Interface mutations in a nanobody against a Planctomycetia helix-turn-helix domain

The target is a helix-turn-helix type 11 domain-containing protein from Planctomycetia, possibly represented here by a single domain. The binding site spans helices, the loops beside them and neighbouring strands.

Target sequence: MLYDKSLAIGYRLEELIRLIRSGEHSTPALAKTLAVSVPTLSRDITALRQRGYCIRSVKLGSRWVYQLVSEPAEIPHL

Starting nanobody (VHH) sequence: DVQLVESGGGLVQPGGSLRLSCAYSGSTDGIWAMDWYRQAPGKERELVAGIMADADPEADSTNYADSVKGRFTISRDSAKNTVYLQMNSLKPEDTAVYYCNADRFVGGEDYDYWGQGTQVTVSS

This is the structural model for those sequences.
């Protein structure tokens, strides 16, 4: 159903944010963990950017990684 | 599997320009990033520039070594299966063998491929 698909995408984006915050994962490692192709991962990154996440793509040594520079403003909470 | 062939190297005077090409062929599905490295005699191979493919080709991410920012530009033409390195304002310290590298992710596995290199010599 359409709303179930929307929820599944939301959960994947939340997991992607969690992984990017660590800054340790290469692009293929993220794709593998989320069980998506790299083009799908790229679209997810675009979706996060459209939601106000500032994400850099950088080459560190031999690996491309995403770095979370800033997140949308939210009230700090538990 | 994946073959990478660099071309466009040569002898050029300081301040000159060259454009390097890296043609890729074979099993190219799953290539998601391509980079240029260089190695000068007696030195370690170093990253020069990289391009990571976005789902929208106009949104590709690029990265440059500090020593080449503003002088070198990486780009790709997916219709020609080619990545370019435009090198302007060349200096003697840019003299090196330039290598193309491709990163591929397919079937849940990582692969990387290297070209043979092309010599760039900047000398008066």

Numbering runs sequentially along each chain, without an antibody scheme. The starting nanobody meets target Thr27, Pro28, Ala31, Lys32, Val38 and Ser42 on the helices, and Ser57, Lys59, Trp64 and Tyr66 on the strands. Every structure and binding outcome here comes from prediction, with nothing measured. Each design mutates the reference, meaning the best nanobody so far, initially the starting one.

Design 1. In CDR3, valine stands in place of Phe105, which rests on target Pro28, Ala31, Lys32 and Val38, and isoleucine in place of Asp110, which lies against Pro28. This variant of the reference is predicted to be a weaker binder. No reliable pose emerges. Valine may be too small to cover the helical patch, although losing the aspartate could also be responsible.

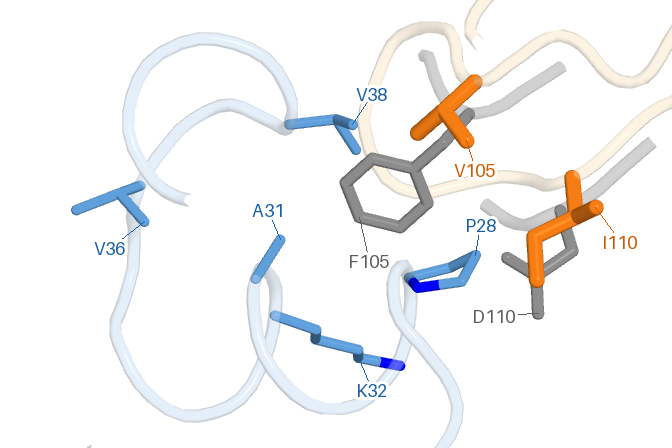
Val105 and Ile110 near target Pro28, Ala31, Lys32 and Val38, with old side chains gray, new ones orange and target residues blue. Only one of the repeated predictions is pictured each time, with dashes for its possible hydrogen bonds; the text goes by what most predictions agree on, which may be fewer bonds.

Design 2. Tyrosine goes in place of both Asp54 (CDR2), which hydrogen-bonds to target Ser42, and Gly108 (CDR3), whose backbone bonds to target Lys32. Following these mutations, the target is expected to be bound about as well as by the reference, which stays. Tyr54 lies on target Pro39 and Tyr108 on Lys32, while binder Ala55 loses its backbone bond to Ser42. New packing may offset the lost hydrogen bonds.

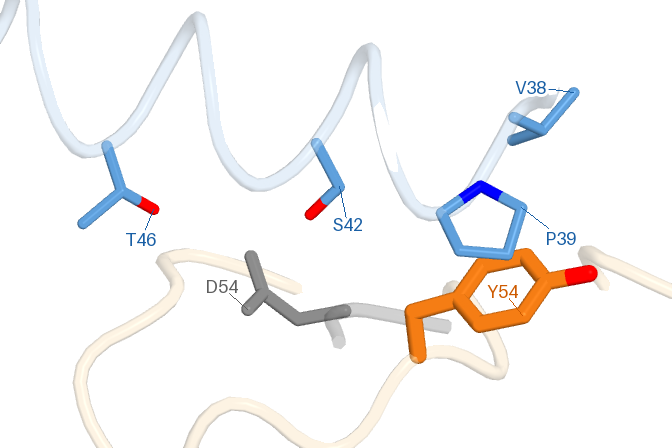
Tyrosine in place of Asp54, with target Val38, Pro39, Ser42 and Thr46.

Design 3. Aspartate takes the place of Ala55 (CDR2), whose backbone bonds to target Ser42, and tyrosine that of Phe105 on the helical patch. The pair has essentially no effect on predicted binding and is not kept. Asp55 leans on target Arg43 without a salt bridge, and Tyr105 retains target Pro28, Ala31 and Val38 but not Lys32. The conserved ring probably does much the same job.

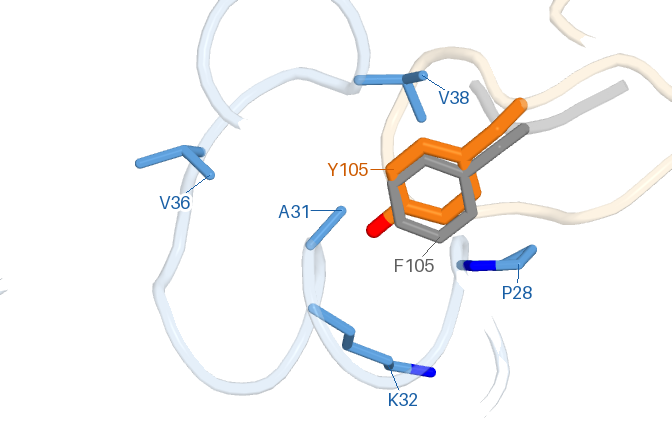
Tyrosine in place of Phe105, with target Pro28, Ala31, Lys32, Val36 and Val38.

Design 4. Tyrosine is put in place of Asp35 (CDR1), a salt-bridge partner of target Lys59, and leucine in place of Met52 (CDR2), which contacts target Trp64 and Tyr66. The variant is modelled as a weaker binder than the reference. Its placement on the target is uncertain. Exchanging a charge pair for a bulky ring is the likelier cause, leucine being a conservative substitute.

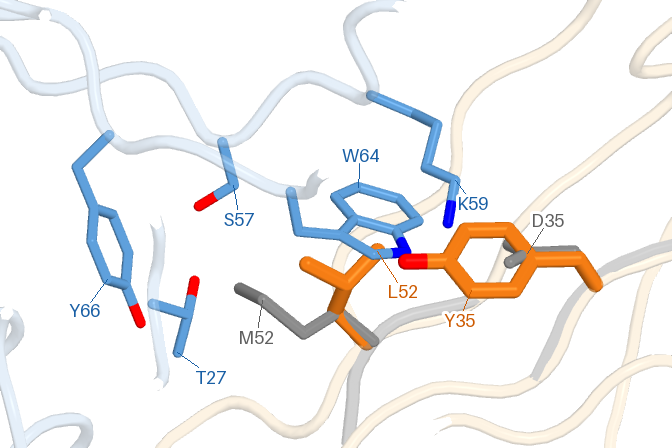
Tyr35 and Leu52 overlaid on the reference pose, with target Thr27, Ser57, Lys59, Trp64 and Tyr66.

Design 5. Glutamate appears in place of Gly50 (CDR2), which grazes target Trp64, and glycine in place of Glu109 (CDR3), which grazes target Lys32. After these mutations, the target is predicted to be bound worse than by the reference. The model finds no dependable complex. A charged side chain may not fit beside Trp64, but the two effects cannot be separated.

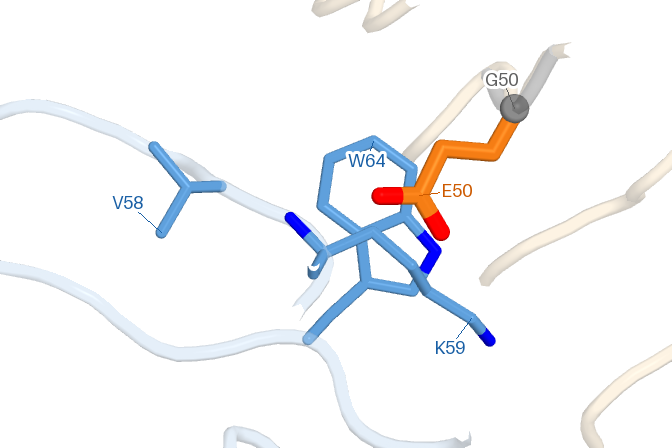
Glu50 overlaid on the reference pose, with target Val58, Lys59 and Trp64.

Design 6. This design has tyrosine in place of Phe105 on the helical patch, and arginine in place of Gly108, the backbone partner of target Lys32. The computed effect on binding is neutral, so the reference stands. Tyr105 preserves the phenylalanine's contacts, whereas Arg108 only brushes the like-charged Lys32. The backbone bond at 108 appears dispensable.

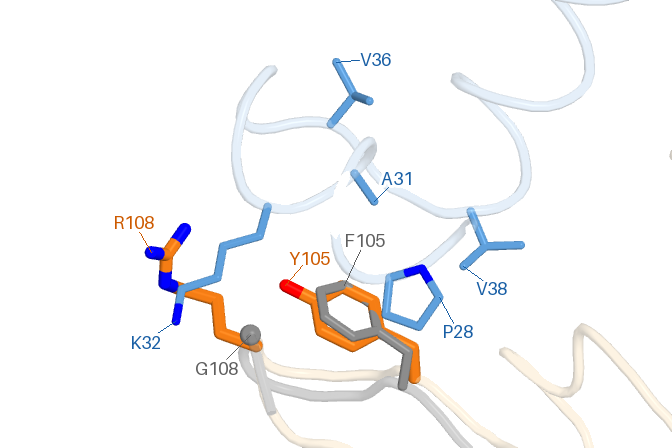
Tyr105 and Arg108 with target Pro28, Ala31, Lys32, Val36 and Val38.

Design 7. Tryptophan stands in place of Gly50, at the edge of target Trp64, and glycine in place of Asp103 (CDR3), which forms a salt bridge with target Lys59. The variant is expected to bind more weakly than the reference. No convincing pose results. The large indole may crowd Trp64, and a new glycine could loosen CDR3.

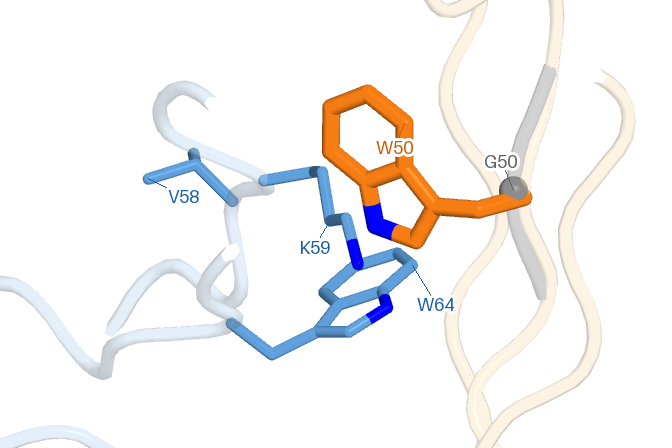
Trp50 overlaid on the reference pose, with target Val58, Lys59 and Trp64.

Design 8. Phenylalanine goes in place of Asp103, paired with target Lys59, and tyrosine in place of Gly108, bonded to target Lys32. Following these mutations, the target is predicted to be bound better, and this design becomes the reference. Phe103 only skims target Lys59 and Ser62. Tyr108 lies along target Lys32 and Ala35 and hydrogen-bonds to the Ala35 backbone. That added surface plausibly helps, though Tyr108 brought no net gain in design 2 and cannot take sole credit. Binder Asp35 still pairs with Lys59, perhaps making the second acid expendable.

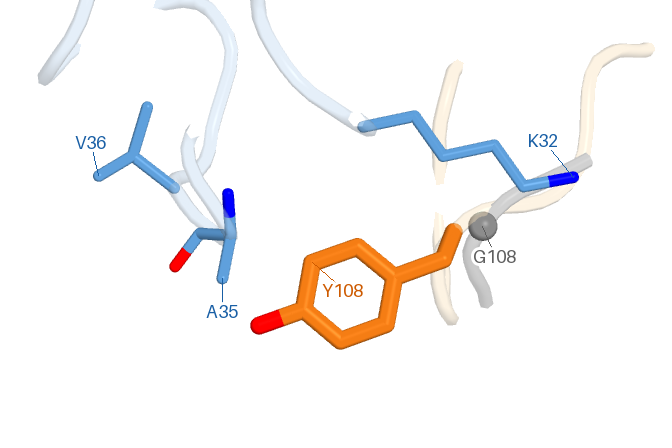
Tyrosine in place of Gly108, with target Lys32, Ala35 and Val36.

Design 9. Glutamine takes the place of Asp54, which bonds to target Ser42, and leucine that of Asp110, next to target Pro28. The pair is strongly unfavorable for predicted binding. The nanobody has no well-defined pose. Glutamine may be too long for the Ser42 bond, and, as in design 1, an aliphatic residue at 110 accompanies a loss.

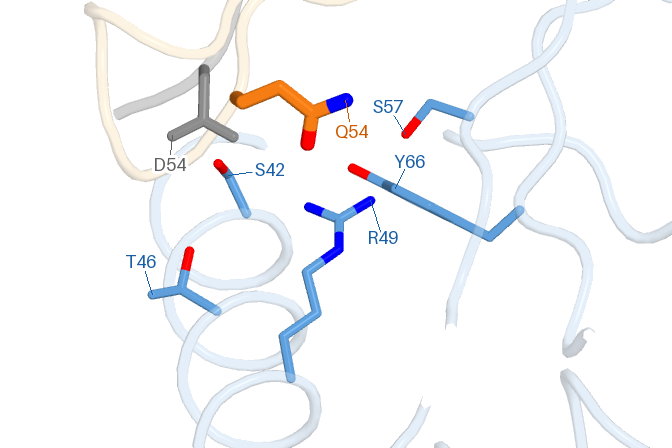
Gln54 overlaid on the reference pose, with target Ser42, Thr46, Arg49, Ser57 and Tyr66.

Design 10. Tryptophan is put in place of Ala55, the backbone partner of target Ser42, again with leucine in place of Asp110 beside target Pro28. As a variant of the reference, this is computed to be a far weaker binder. Its docking is unresolved. The shared Leu110 is a natural suspect, but tryptophan could also obstruct the approach to the helix.

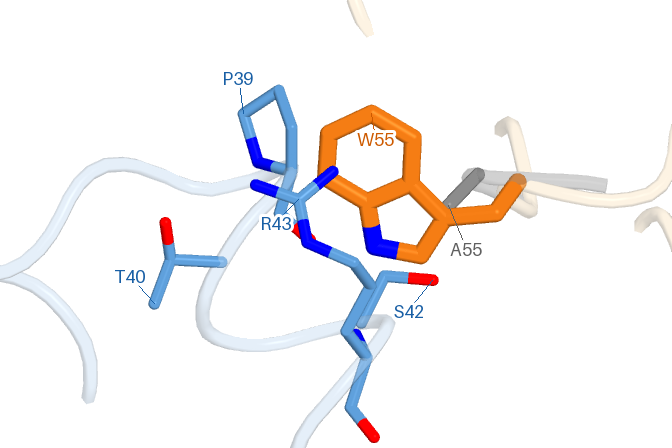
Trp55 overlaid on the reference pose, with target Pro39, Thr40, Ser42 and Arg43.

Design 11. Valine appears in place of Asp35, which now bonds to target Trp64 as well as Lys59, and glycine in place of Asp54, which bonds to target Ser42. The target is then expected to be bound far worse than by the reference. No trustworthy complex forms in the model. Neither replacement has a polar side chain, and with Asp103 already gone, Lys59 presumably lacks a charge partner.

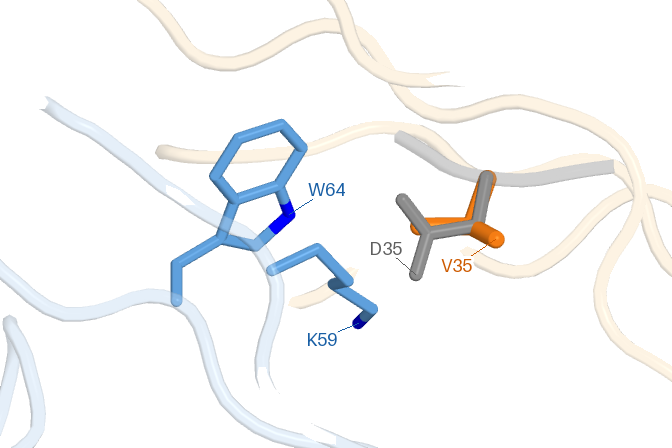
Val35 overlaid on the reference pose, with target Lys59 and Trp64.

Design 12. Proline stands in place of both Ala33 (CDR1), which sits against target Trp64, and Gly50, which just reaches it. The predicted effect on binding is highly unfavorable. The pose is uncertain. Proline restricts the backbone and removes an amide hydrogen, so it may distort the surface that receives Trp64.

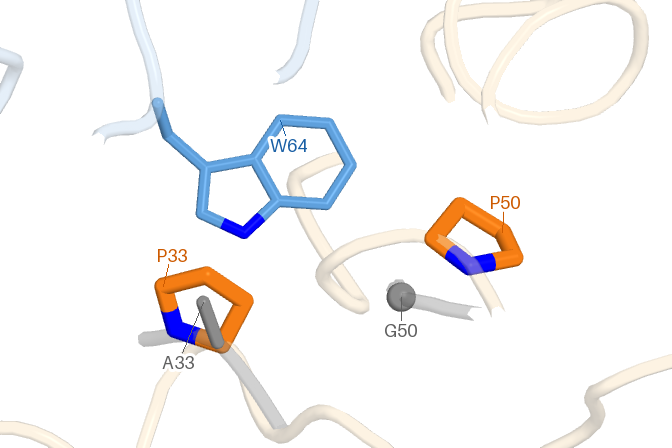
Pro33 and Pro50 overlaid on the reference pose, with target Trp64.

Design 13. In CDR2, valine goes in place of Ile51, marginally in contact with target Trp64, and serine in place of Asp54, bonded to target Ser42. This variant is modelled as a much weaker binder than the reference. No reliable pose is found. Serine may fall short of Ser42 without offering the packing of Tyr54, though the smaller Val51 could also unsettle the loop.

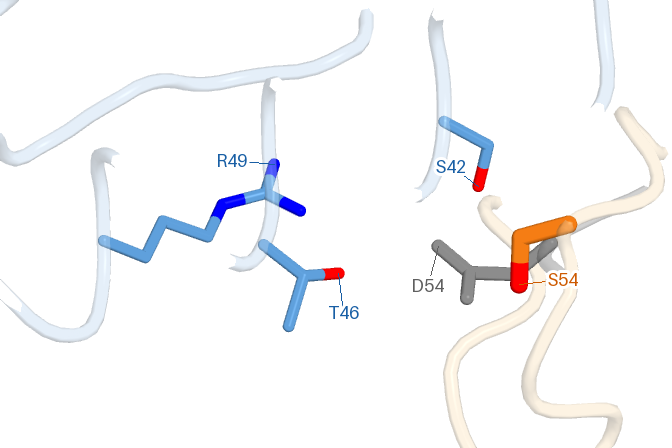
Ser54 overlaid on the reference pose, with target Ser42, Thr46 and Arg49.

Design 14. Threonine takes the place of Gly50, near target Trp64, and glutamine that of Asp54, the partner of target Ser42. Following these mutations, the target is predicted to be bound far worse than by the reference. The complex is poorly defined. Every replacement of Gly50 has accompanied a loss, suggesting little room there, but Gln54 also featured in design 9.

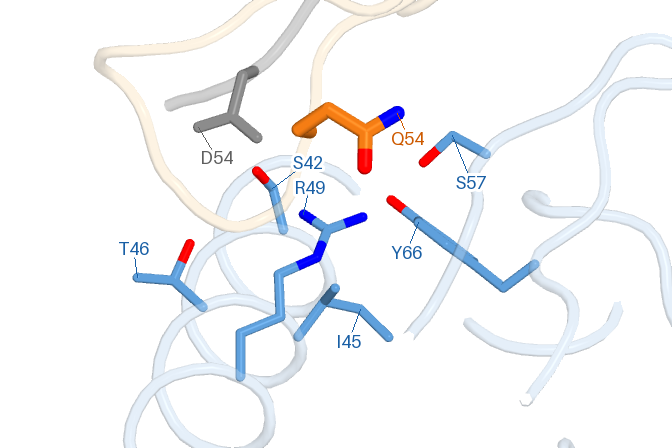
Gln54 overlaid on the reference pose, with target Ser42, Ile45, Thr46, Arg49, Ser57 and Tyr66.

Design 15. Tyrosine is put in place of Trp32 (CDR1), which contacts target Thr27, Pro28, Val38 and Trp64, and leucine in place of Met52, which now contacts target Thr27, Trp64 and Tyr66. The pair is favorable for predicted binding and enters the reference. Tyr32 keeps Thr27, Pro28 and Val38, while Leu52 keeps Trp64 and Tyr66. Contacts are lost rather than gained, so a snugger fit is only conjecture. Tolerance of Leu52 here points toward Tyr35 as the liability in design 4.

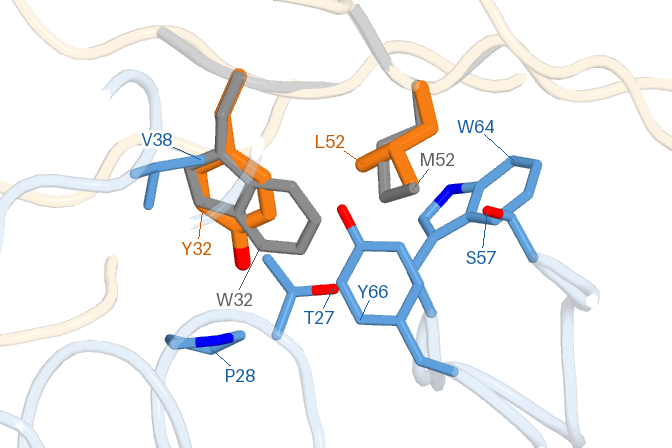
Tyr32 and Leu52 with target Thr27, Pro28, Val38, Ser57, Trp64 and Tyr66.

Design 16. Phenylalanine appears in place of Ala53 (CDR2), which has no stable target contact, and lysine in place of Glu109, now salt-bridged to target Lys32. This variant is predicted to be a stronger binder and becomes the reference. Neither new residue touches the target consistently, and the salt bridge disappears, so the contacts do not explain the gain.

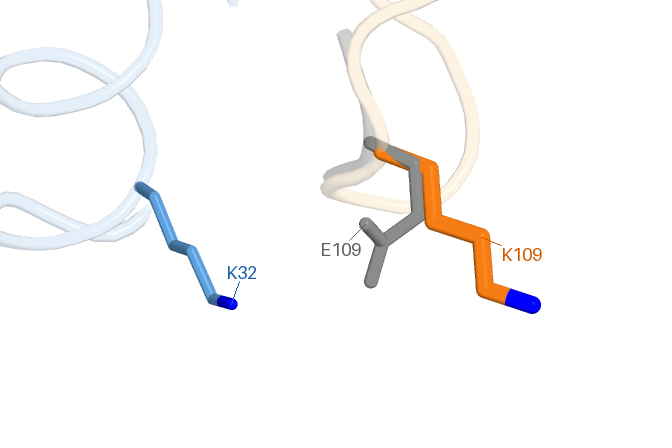
Lysine in place of Glu109, with target Lys32.

Design 16 is the best overall, carrying Tyr32, Leu52, Phe53, Phe103, Tyr108 and Lys109. It is predicted to bind far better than the starting nanobody, with moderate confidence in the interface.

Final sequence: DVQLVESGGGLVQPGGSLRLSCAYSGSTDGIYAMDWYRQAPGKERELVAGILFDADPEADSTNYADSVKGRFTISRDSAKNTVYLQMNSLKPEDTAVYYCNAFRFVGYKDYDYWGQGTQVTVSS

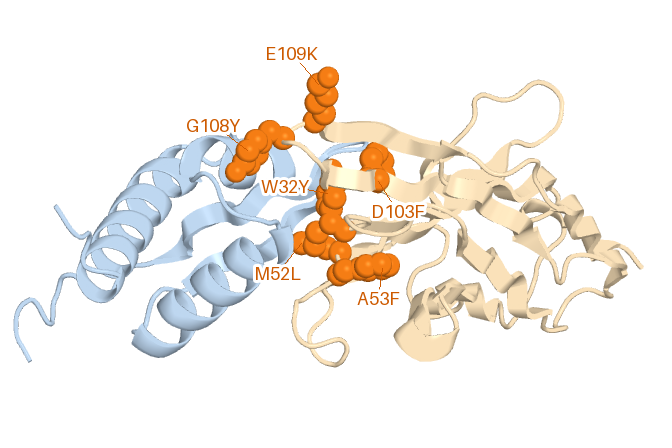
The whole final complex, with the target pale blue, the nanobody pale orange and side chains that differ from the start as orange spheres.

The predictions favor aromatic cover of the target's helical face: tyrosine at binder position 32 on Thr27, Pro28 and Val38, phenylalanine or tyrosine at 105 on Pro28, Ala31 and Val38, and tyrosine at 108 along Lys32 and Ala35. On the strands, they favor binder Leu52 against target Trp64 and Tyr66, and binder Asp35 paired with target Lys59, supported by framework Leu47, Ser61 and Asn63. Binder Asp54 and the Ala55 backbone hold target Ser42. Salt bridges from binder positions 103 and 109 appear unnecessary.

The predictions disfavor replacing binder Gly50 or Asp35, aliphatic residues at 110, and glutamine, serine or glycine at 54. Proline at 33, tryptophan at 55 and valine at 105 are also suspect. Because every mutation comes paired with another, these preferences remain inferences, firmest where the same position recurs with different partners.